Notes on a designed minibinder against CsgE

The target is CsgE from Roseibium, a curli production assembly/transport component; the sequence used may be one domain of it. CsgE proteins help bacteria export the subunits of curli, their extracellular amyloid fibres. The binder is a minibinder of 74 residues.

Target sequence: MWFFRTLYQIIAGRLIRDFETKANNGTTNVTLSLKQETGDGSYFVVLALKSAGNYQYAHFSRQQFDMFAAEVAAIQADLSNL
Starting binder sequence: SKTQKVILKIKVKAPDGEEKEITVDIEVDSNGIVNINVDPDDADAFDALDLDHNPDAIAELFERATSYEVVDED

Backbone model:
Amino acid sequence: MWFFRTLYQIIAGRLIRDFETKANNGTTNVTLSLKQETGDGSYFVVLALKSAGNYQYAHFSRQQFDMFAAEVAAIQADLSNL
Amino acid sequence: SKTQKVILKIKVKAPDGEEKEITVDIEVDSNGIVNINVDPDDADAFDALDLDHNPDAIAELFERATSYEVVDED
């Protein structure tokens, strides 16, 4: 059952480092959490959007996060040139 | 097959030290997005579990569960 495995990956794992920022005029906390899988020791990243009573999570493999970070940097560069 | 959902009733200790039961709605879609919903009035009690920073919280969450519902979809 993929439900339990997916949930476990989002919530469990050893937290290495995180940071938090704000979105939606401060009503939503956005976090990125660097975690380590307890089974095979692999690293992954969890993105969370948190409002009062509502919590949404997405899991990134290392490769997926590297691609995501590259696109964020590209958008940030585009913003600097506006 | 689009979304699997589990509804949990769990016992938590509120910030005032009093134990209460809250309902936690956990949904996982086929893309792997996880949504957790609690009543906004229960959010402080749920936040006290500190799921993101407590590796034992997962075991406690499921050990406290009193009900379970899975929605199977094709």

The site on the target combines a helical stretch from Trp2 to Ala12, largely greasy, with strand residues from Lys50 to His59, which offer polar groups, tyrosine rings and an exposed backbone edge. In the starting model, the binder's strand 3 (Ile33 to Asn37) pairs with the target strand around Tyr55 and Tyr57. Strands 1 and 2 cover target Trp2, Phe3 and Thr6, helix 2 lies against target Phe4, Tyr8 and Ile11, and helix 1 and the loop after it reach target Tyr55, Lys50 and Asp18.

All structures and effects on binding below are estimates from computer models, and none has been tested by experiment. Each round is compared with the working design, the best one so far.

Round 1. We look at tryptophan in place of Asp47 (helix 1) and phenylalanine in place of Ile58 (helix 2). Predicted call: the pair reduces binding, so the working design stays. Asp47 hydrogen-bonds to target Tyr55; Trp47 only packs there and on target Lys50. Phe58 gives up target Ile11 while touching Leu7, Tyr8 and Ala12. The lost hydrogen bond may matter, but the two mutations are not separated.

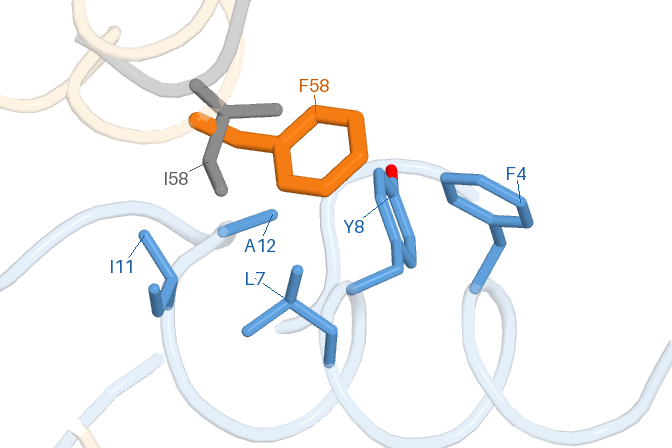
Phenylalanine in place of Ile58, with the old side chain gray, the new one orange, and target residues Phe4, Leu7, Tyr8, Ile11 and Ala12 in blue. Only one of the repeated predictions is pictured each time, with dashes for its possible hydrogen bonds; the description keeps to bonds found in a majority of the models.

Round 2. As for histidine in place of Gln4 (strand 1) together with leucine in place of Asp47, the binder is predicted to end up binding worse, and neither is kept. The Gln4 side chain packs on target Trp2 and Phe3 and hydrogen-bonds to the backbone of Phe3; His4 keeps only the packing on Phe3. Leu47 still packs on target Tyr55 but cannot hydrogen-bond to it. Both sites lose polar contacts, a plausible cause.

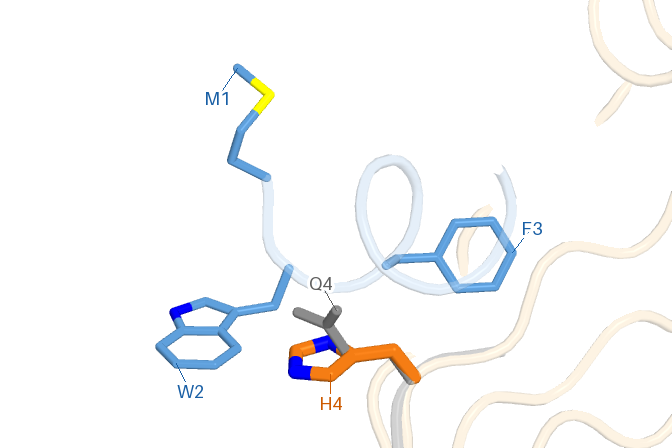
Histidine in place of Gln4, near target residues Met1, Trp2 and Phe3.

Round 3. What phenylalanine in place of Asp52 (the loop after helix 1) and valine in place of Ile58 do, basically, is reduce predicted binding; the working design is unchanged. Asp52 forms a salt bridge with target Lys50, whereas Phe52 packs on target Tyr57 instead. Val58 still reaches target Leu7, Tyr8 and Ile11. The lost charge pairing is the likelier reason, though the shorter Val58 may contribute.

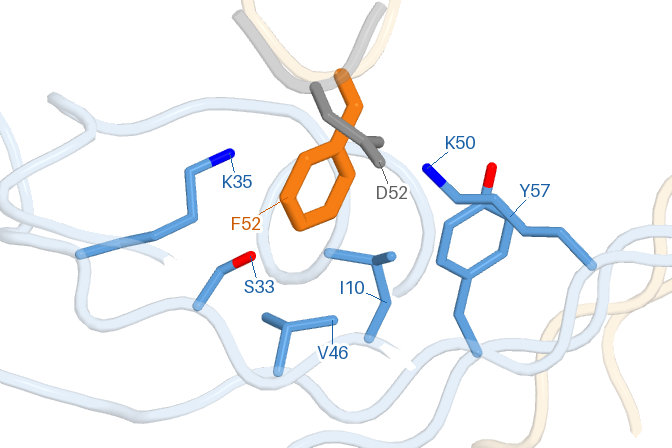
Phenylalanine in place of Asp52, near target residues Ile10, Ser33, Lys35, Val46, Lys50 and Tyr57.

Round 4. Re: tyrosine in place of Ile36 (strand 3) and leucine in place of Val70 (strand 4), the binder is predicted to hold the target more loosely, and the working design stays. Tyr36 keeps its backbone pairing with target Tyr55 and its packing on Tyr55 and Tyr57, and adds Leu7. Leu70 loses the contact Val70 makes with target Met1. The contacts at position 36 do not explain the decline; the loss at 70 might, in part.

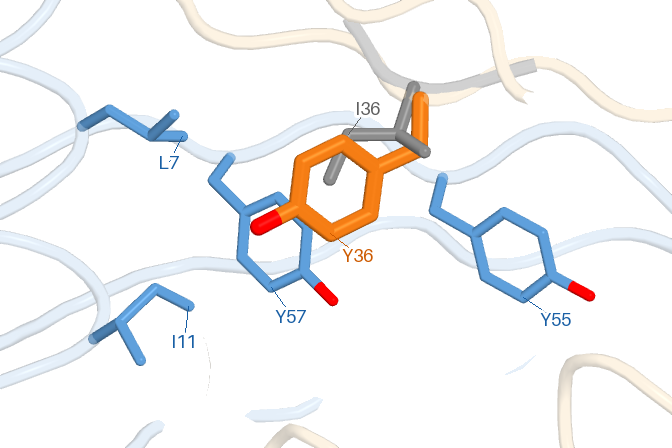
Tyrosine in place of Ile36, near target residues Leu7, Ile11, Tyr55 and Tyr57.

Round 5. Leucine in place of Ile33 (strand 3) and glutamate in place of Val71 (strand 4) are predicted to render the binder about as potent as the working design, which is kept. Ile33 packs on target Gln56 and Ala58; Leu33 makes only marginal contact with Tyr57 and Ala58. Position 71 has no steady target contact with either residue. Exchanging one greasy side chain for another of equal size seems to be tolerated here.

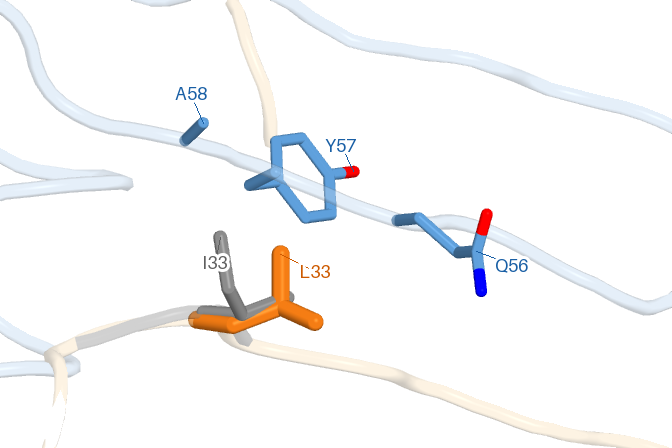
Leucine in place of Ile33, near target residues Gln56, Tyr57 and Ala58.

Round 6. Once glycine replaces Val28 (strand 2) and isoleucine replaces Val34 (strand 3), the predicted interaction weakens, and neither is carried forward. Val28 packs on target Trp2, Phe3 and Thr6; Gly28, with no side chain, holds none of them. Gln4 also loses its hydrogen bond to the Phe3 backbone. Ile34 keeps the contacts of Val34 and adds target Thr6. The empty space at 28 is the natural suspect.

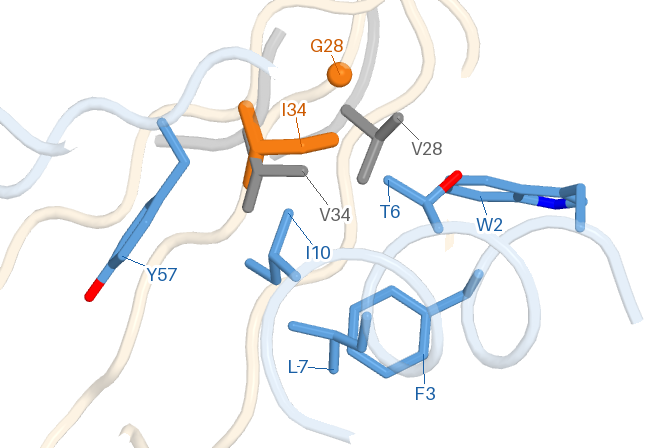
Isoleucine in place of Val34 and glycine in place of Val28, near target residues Trp2, Phe3, Thr6, Leu7, Ile10 and Tyr57.

Round 7. We look at phenylalanine in place of Ile36 and aspartate in place of Ala59 (helix 2). Predicted call: the pair enhances binding, and both enter the working design. Phe36 keeps the backbone pairing with target Tyr55 and the packing on Tyr55 and Tyr57, and adds Leu7. Ala59 has no steady target contact, while Asp59 hydrogen-bonds to target Tyr8. Both changes look favorable, and nothing here tells us how to divide the gain.

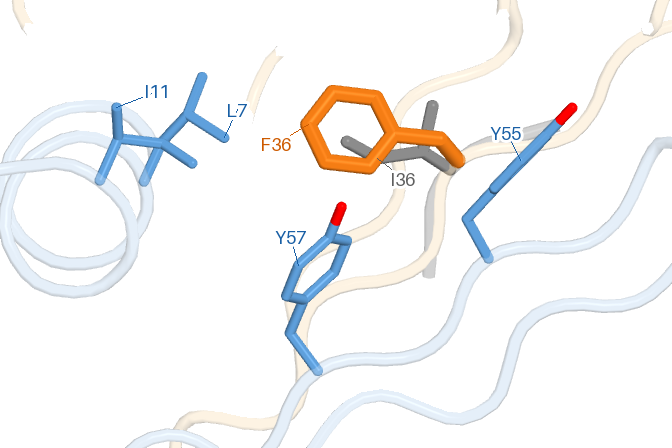
Phenylalanine in place of Ile36, near target residues Leu7, Ile11, Tyr55 and Tyr57.

Round 8. As for leucine in place of Ile33 and isoleucine in place of Val34, the binder is predicted to end up binding better, and both are carried forward. Leu33 packs on target Gln56 and Ala58, just as Ile33 does. Ile34 keeps Leu7, Ile10 and the backbone pairing with target Tyr57, and adds Thr6 and Ile11. The slightly larger side chain probably fills this greasy pocket better, though the pair is not separated.

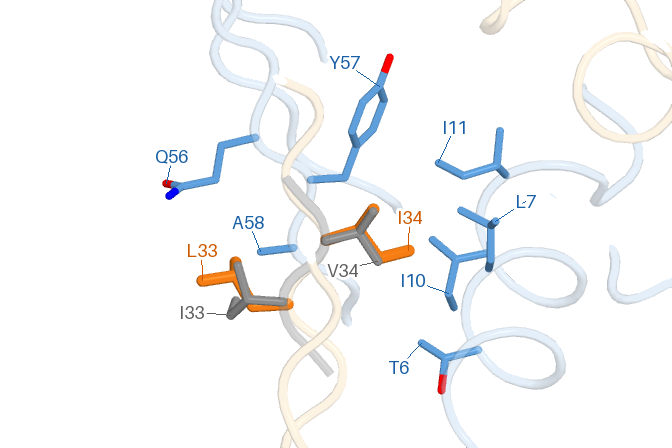
Isoleucine in place of Val34 and leucine in place of Ile33, near target residues Thr6, Leu7, Ile10, Ile11, Gln56, Tyr57 and Ala58.

Round 9. What tyrosine in place of Phe46 (helix 1) and threonine in place of Pro55 (the loop before helix 2) do, basically, is reduce predicted binding by a large margin; the working design stays. Tyr46 still packs on target Tyr55, and position 55 makes only slight contacts either way. Farther off, Gln4 loses its hydrogen bond to the Phe3 backbone, and Val28 and Ser30 lose packing. The local contacts do not explain so large a drop.

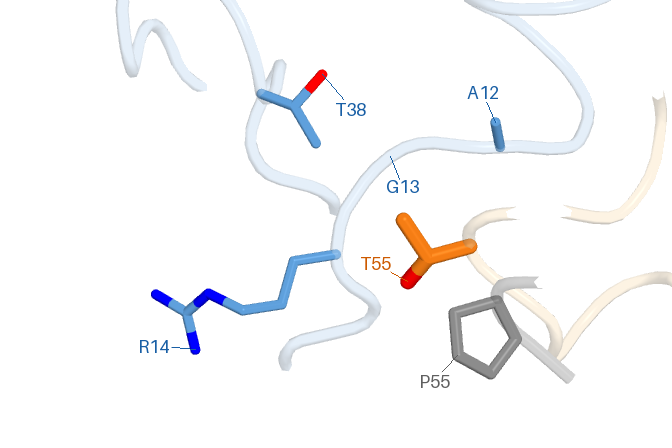
Threonine in place of Pro55, near target residues Ala12, Gly13, Arg14 and Thr38.

Round 10. Re: leucine in place of Asp47 and valine in place of Phe62 (helix 2), the binder is predicted to hold the target far more loosely, and the working design is kept. Leu47 packs on target Tyr55 without the hydrogen bond Asp47 makes. Phe62 packs on target Phe4 and Leu7; the smaller Val62 reaches only Phe4. Lost polarity at one site and lost bulk at the other may both contribute.

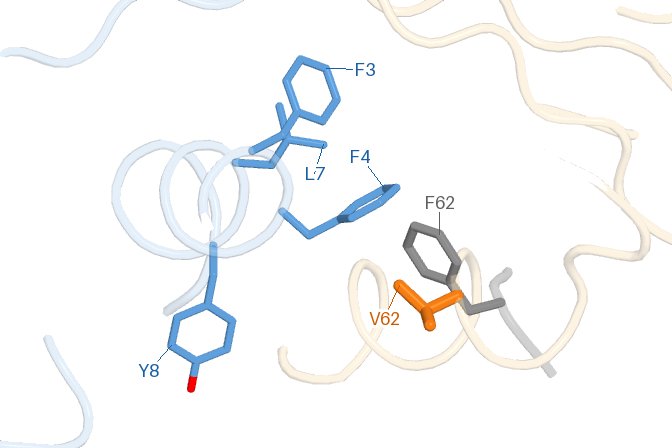
Valine in place of Phe62, near target residues Phe3, Phe4, Leu7 and Tyr8.

Round 11. Phenylalanine in place of Ile34 and histidine in place of Asp59 are predicted to render the binder far less potent than the working design, which stays. Phe34 keeps target Leu7, Ile10 and Ile11 and gains packing on Tyr57, but loses Thr6. His59 has no steady target contact, so the hydrogen bond from Asp59 to Tyr8 is gone. The ring may be too bulky for the pocket, but the loss at 59 is just as plausible.

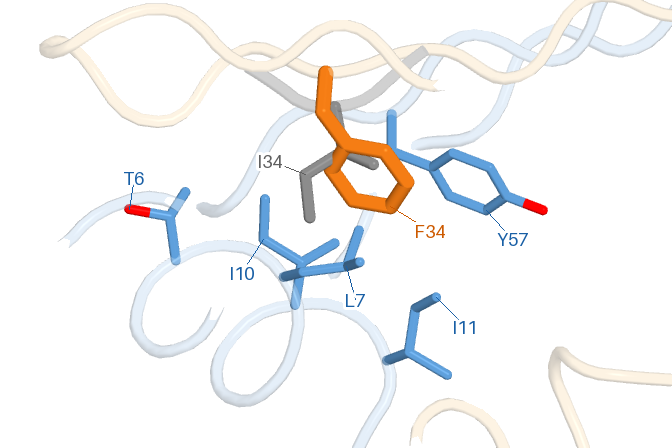
Phenylalanine in place of Ile34, near target residues Thr6, Leu7, Ile10, Ile11 and Tyr57.

Round 12. Once tyrosine replaces Ile34 and leucine replaces Asp52, the predicted interaction weakens greatly, and neither is kept. Tyr34 packs on target Phe3, Thr6, Leu7 and Ile10, and its side chain hydrogen-bonds to the backbone there, yet it loses Ile11. Leu52 packs on target Tyr57 but cannot form the salt bridge Asp52 makes with Lys50. That lost charge pairing is a reasonable suspect, as is the bulk of Tyr34.

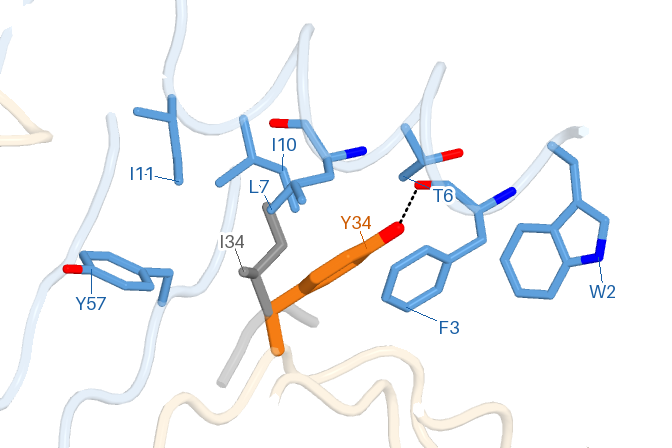
Tyrosine in place of Ile34, near target residues Trp2, Phe3, Thr6, Leu7, Ile10, Ile11 and Tyr57.

Round 13. We look at histidine in place of Leu33 and methionine in place of Val38 (the loop after strand 3). Predicted call: the pair reduces binding, and the working design stays. His33 hydrogen-bonds to target Gln56 but loses the packing on Ala58. Met38 keeps its backbone pairing with target Gly53 and adds Tyr55. Phe36 next door loses Leu7 and Ile11. A polar ring may suit position 33 less well than a greasy chain.

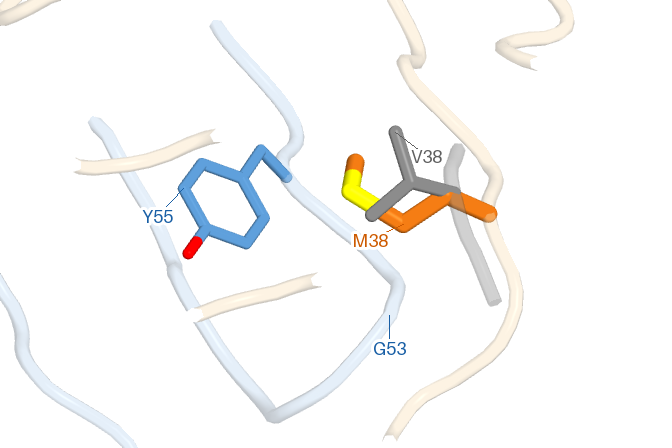
Methionine in place of Val38, near target residues Gly53 and Tyr55.

Round 14. As for lysine in place of Val28 and aspartate in place of Asn31 (the loop after strand 2), the binder is predicted to end up binding far worse; nothing is carried forward. Val28 packs on target Phe3 and Thr6, while Lys28 only grazes Thr6. Gln4 loses its contacts with Phe3, and Ser30 its packing on Trp2. Asn31 makes little contact to begin with. A charged chain in a greasy patch is the likely problem.

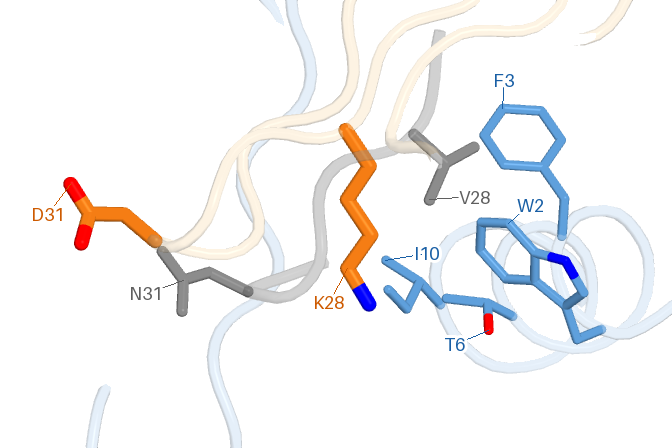
Lysine in place of Val28 and aspartate in place of Asn31, near target residues Trp2, Phe3, Thr6 and Ile10.

Round 15. What serine in place of Ile34 and histidine in place of Asn37 (strand 3) do, basically, is reduce predicted binding by a large margin, so the working design stays. Ser34 retains the backbone pairing with target Tyr57 but loses all side-chain packing on Thr6, Leu7, Ile10 and Ile11. His37 keeps the hydrogen bond to target Asn54 and adds one to the Gly53 backbone. The small, polar serine probably leaves the pocket unfilled.

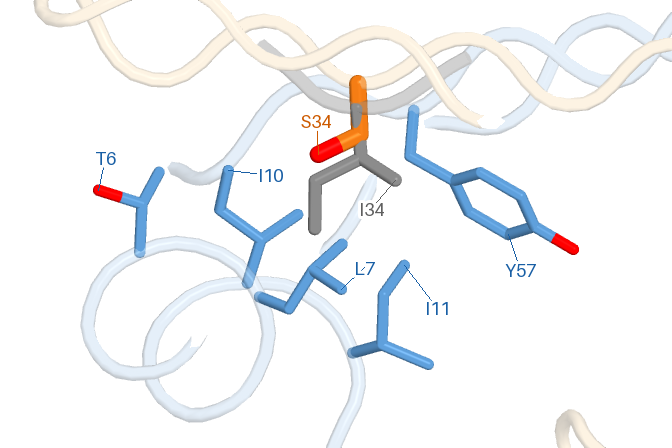
Serine in place of Ile34, near target residues Thr6, Leu7, Ile10, Ile11 and Tyr57.

Round 16. Re: methionine in place of Ser30 (the loop after strand 2) and leucine in place of Tyr68 (strand 4), the binder is predicted to bind the target just like the working design, which is kept. Met30 packs on target Trp2, as Ser30 does. Tyr68 packs on target Phe4, and Leu68 has no steady contact. Either the contact at 68 is worth little, or Met30 offsets its loss; the round cannot say which.

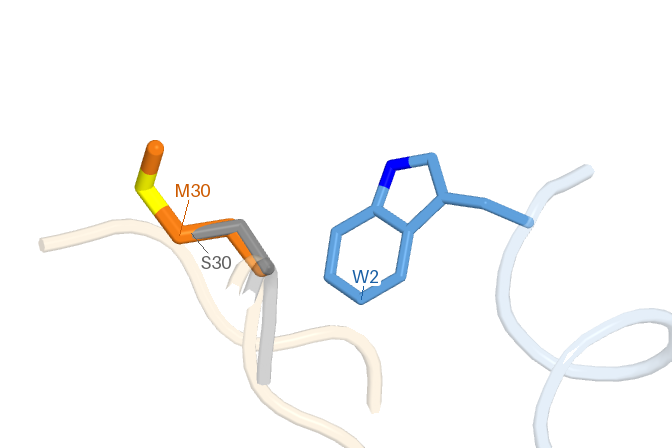
Methionine in place of Ser30, near target residue Trp2.

Round 17. Valine in place of Ile34 and leucine in place of Phe46 are predicted to render the binder less potent than the working design, which stays. Val34 keeps target Ile10 and the backbone pairing with Tyr57 but loses Thr6, Leu7 and Ile11. Leu46 packs on target Gly53 and Tyr55, while Phe36 and Asp47 lose packing on Tyr55. The shorter chain at 34 probably fills the pocket less well, with a possible share from 46.

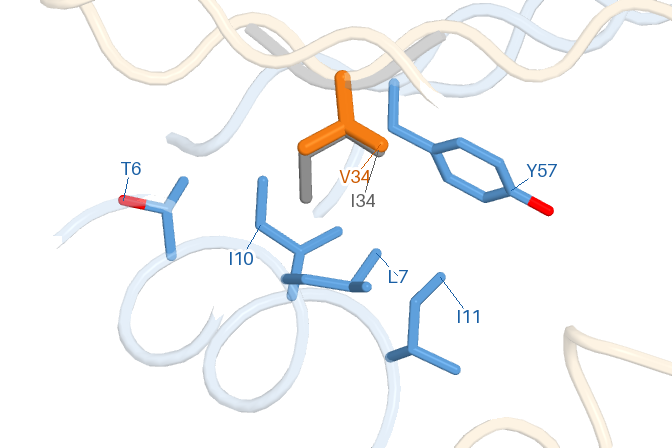
Valine in place of Ile34, near target residues Thr6, Leu7, Ile10, Ile11 and Tyr57.

Round 18. Once glutamate replaces Leu51 (the loop after helix 1) and tryptophan replaces Tyr68, the predicted interaction weakens greatly, and the working design stands. Leu51 makes only slight contact with target Ile11 and Tyr57, and Tyr68 packs on target Phe4. The model does not place either new side chain reliably, so the contacts cannot explain the result. A charge beside greasy residues is one possible cause.

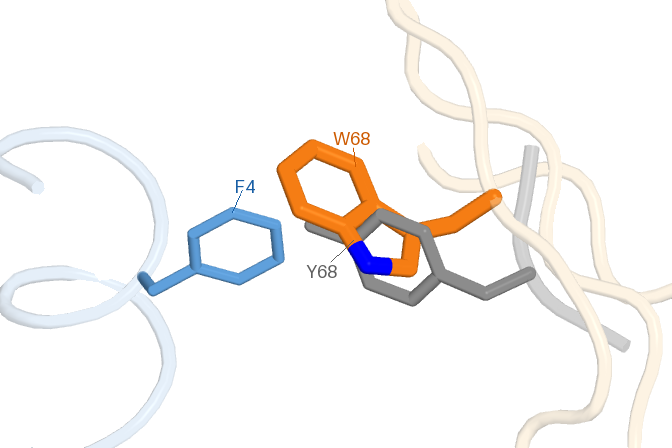
Tryptophan in place of Tyr68, near target residue Phe4.

The best design overall is therefore the one from round 8, carrying Leu33, Ile34, Phe36 and Asp59. It is predicted to bind far better than the starting binder.

Final binder sequence: SKTQKVILKIKVKAPDGEEKEITVDIEVDSNGLINFNVDPDDADAFDALDLDHNPDAIDELFERATSYEVVDED

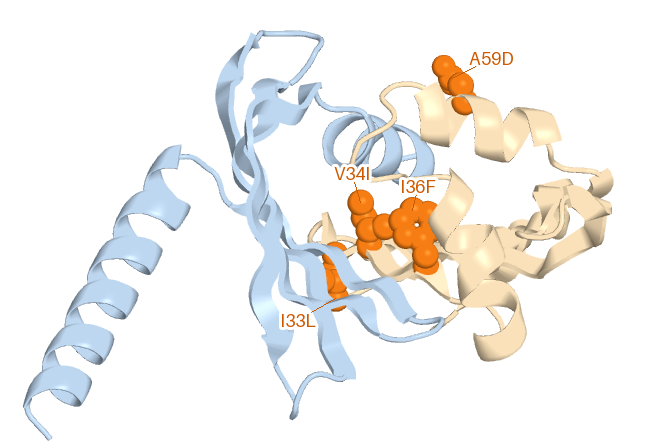
The whole final complex, with the target pale blue, the binder pale orange, and the side chains that differ from the start shown as orange spheres.

What this target wants from a binder. The predictions favor a greasy center with polar contacts around it. Position 34 is the clearest case: isoleucine suits the pocket of target Thr6, Leu7, Ile10 and Ile11, while valine, serine, phenylalanine and tyrosine all appear in weaker designs, each alongside another mutation. Position 28 wants a greasy side chain against target Phe3 and Thr6; glycine and lysine both fare badly. Position 33 accepts isoleucine or leucine, and histidine looks less suitable. At 36, phenylalanine appears in a gain and tyrosine in a loss, but their partners differ, so the ring's benefit is likely rather than proven. Phe62 and Phe46 are best left alone, on thinner evidence.

Around this center, the predictions favor keeping Asp47 for target Tyr55, Asp52 for target Lys50 and Gln4 for the backbone of target Phe3. Every replacement tried at these positions loses a polar contact and comes with weaker predicted binding. Asp59, facing target Tyr8, probably helps too. Avoid charge or missing bulk in the greasy patch, and avoid trading the aspartates for greasy side chains, even ones that pack well. Positions 30 and 68 look more forgiving, at least for methionine and leucine together. Since mutations come in pairs throughout, testing them singly is the natural next step.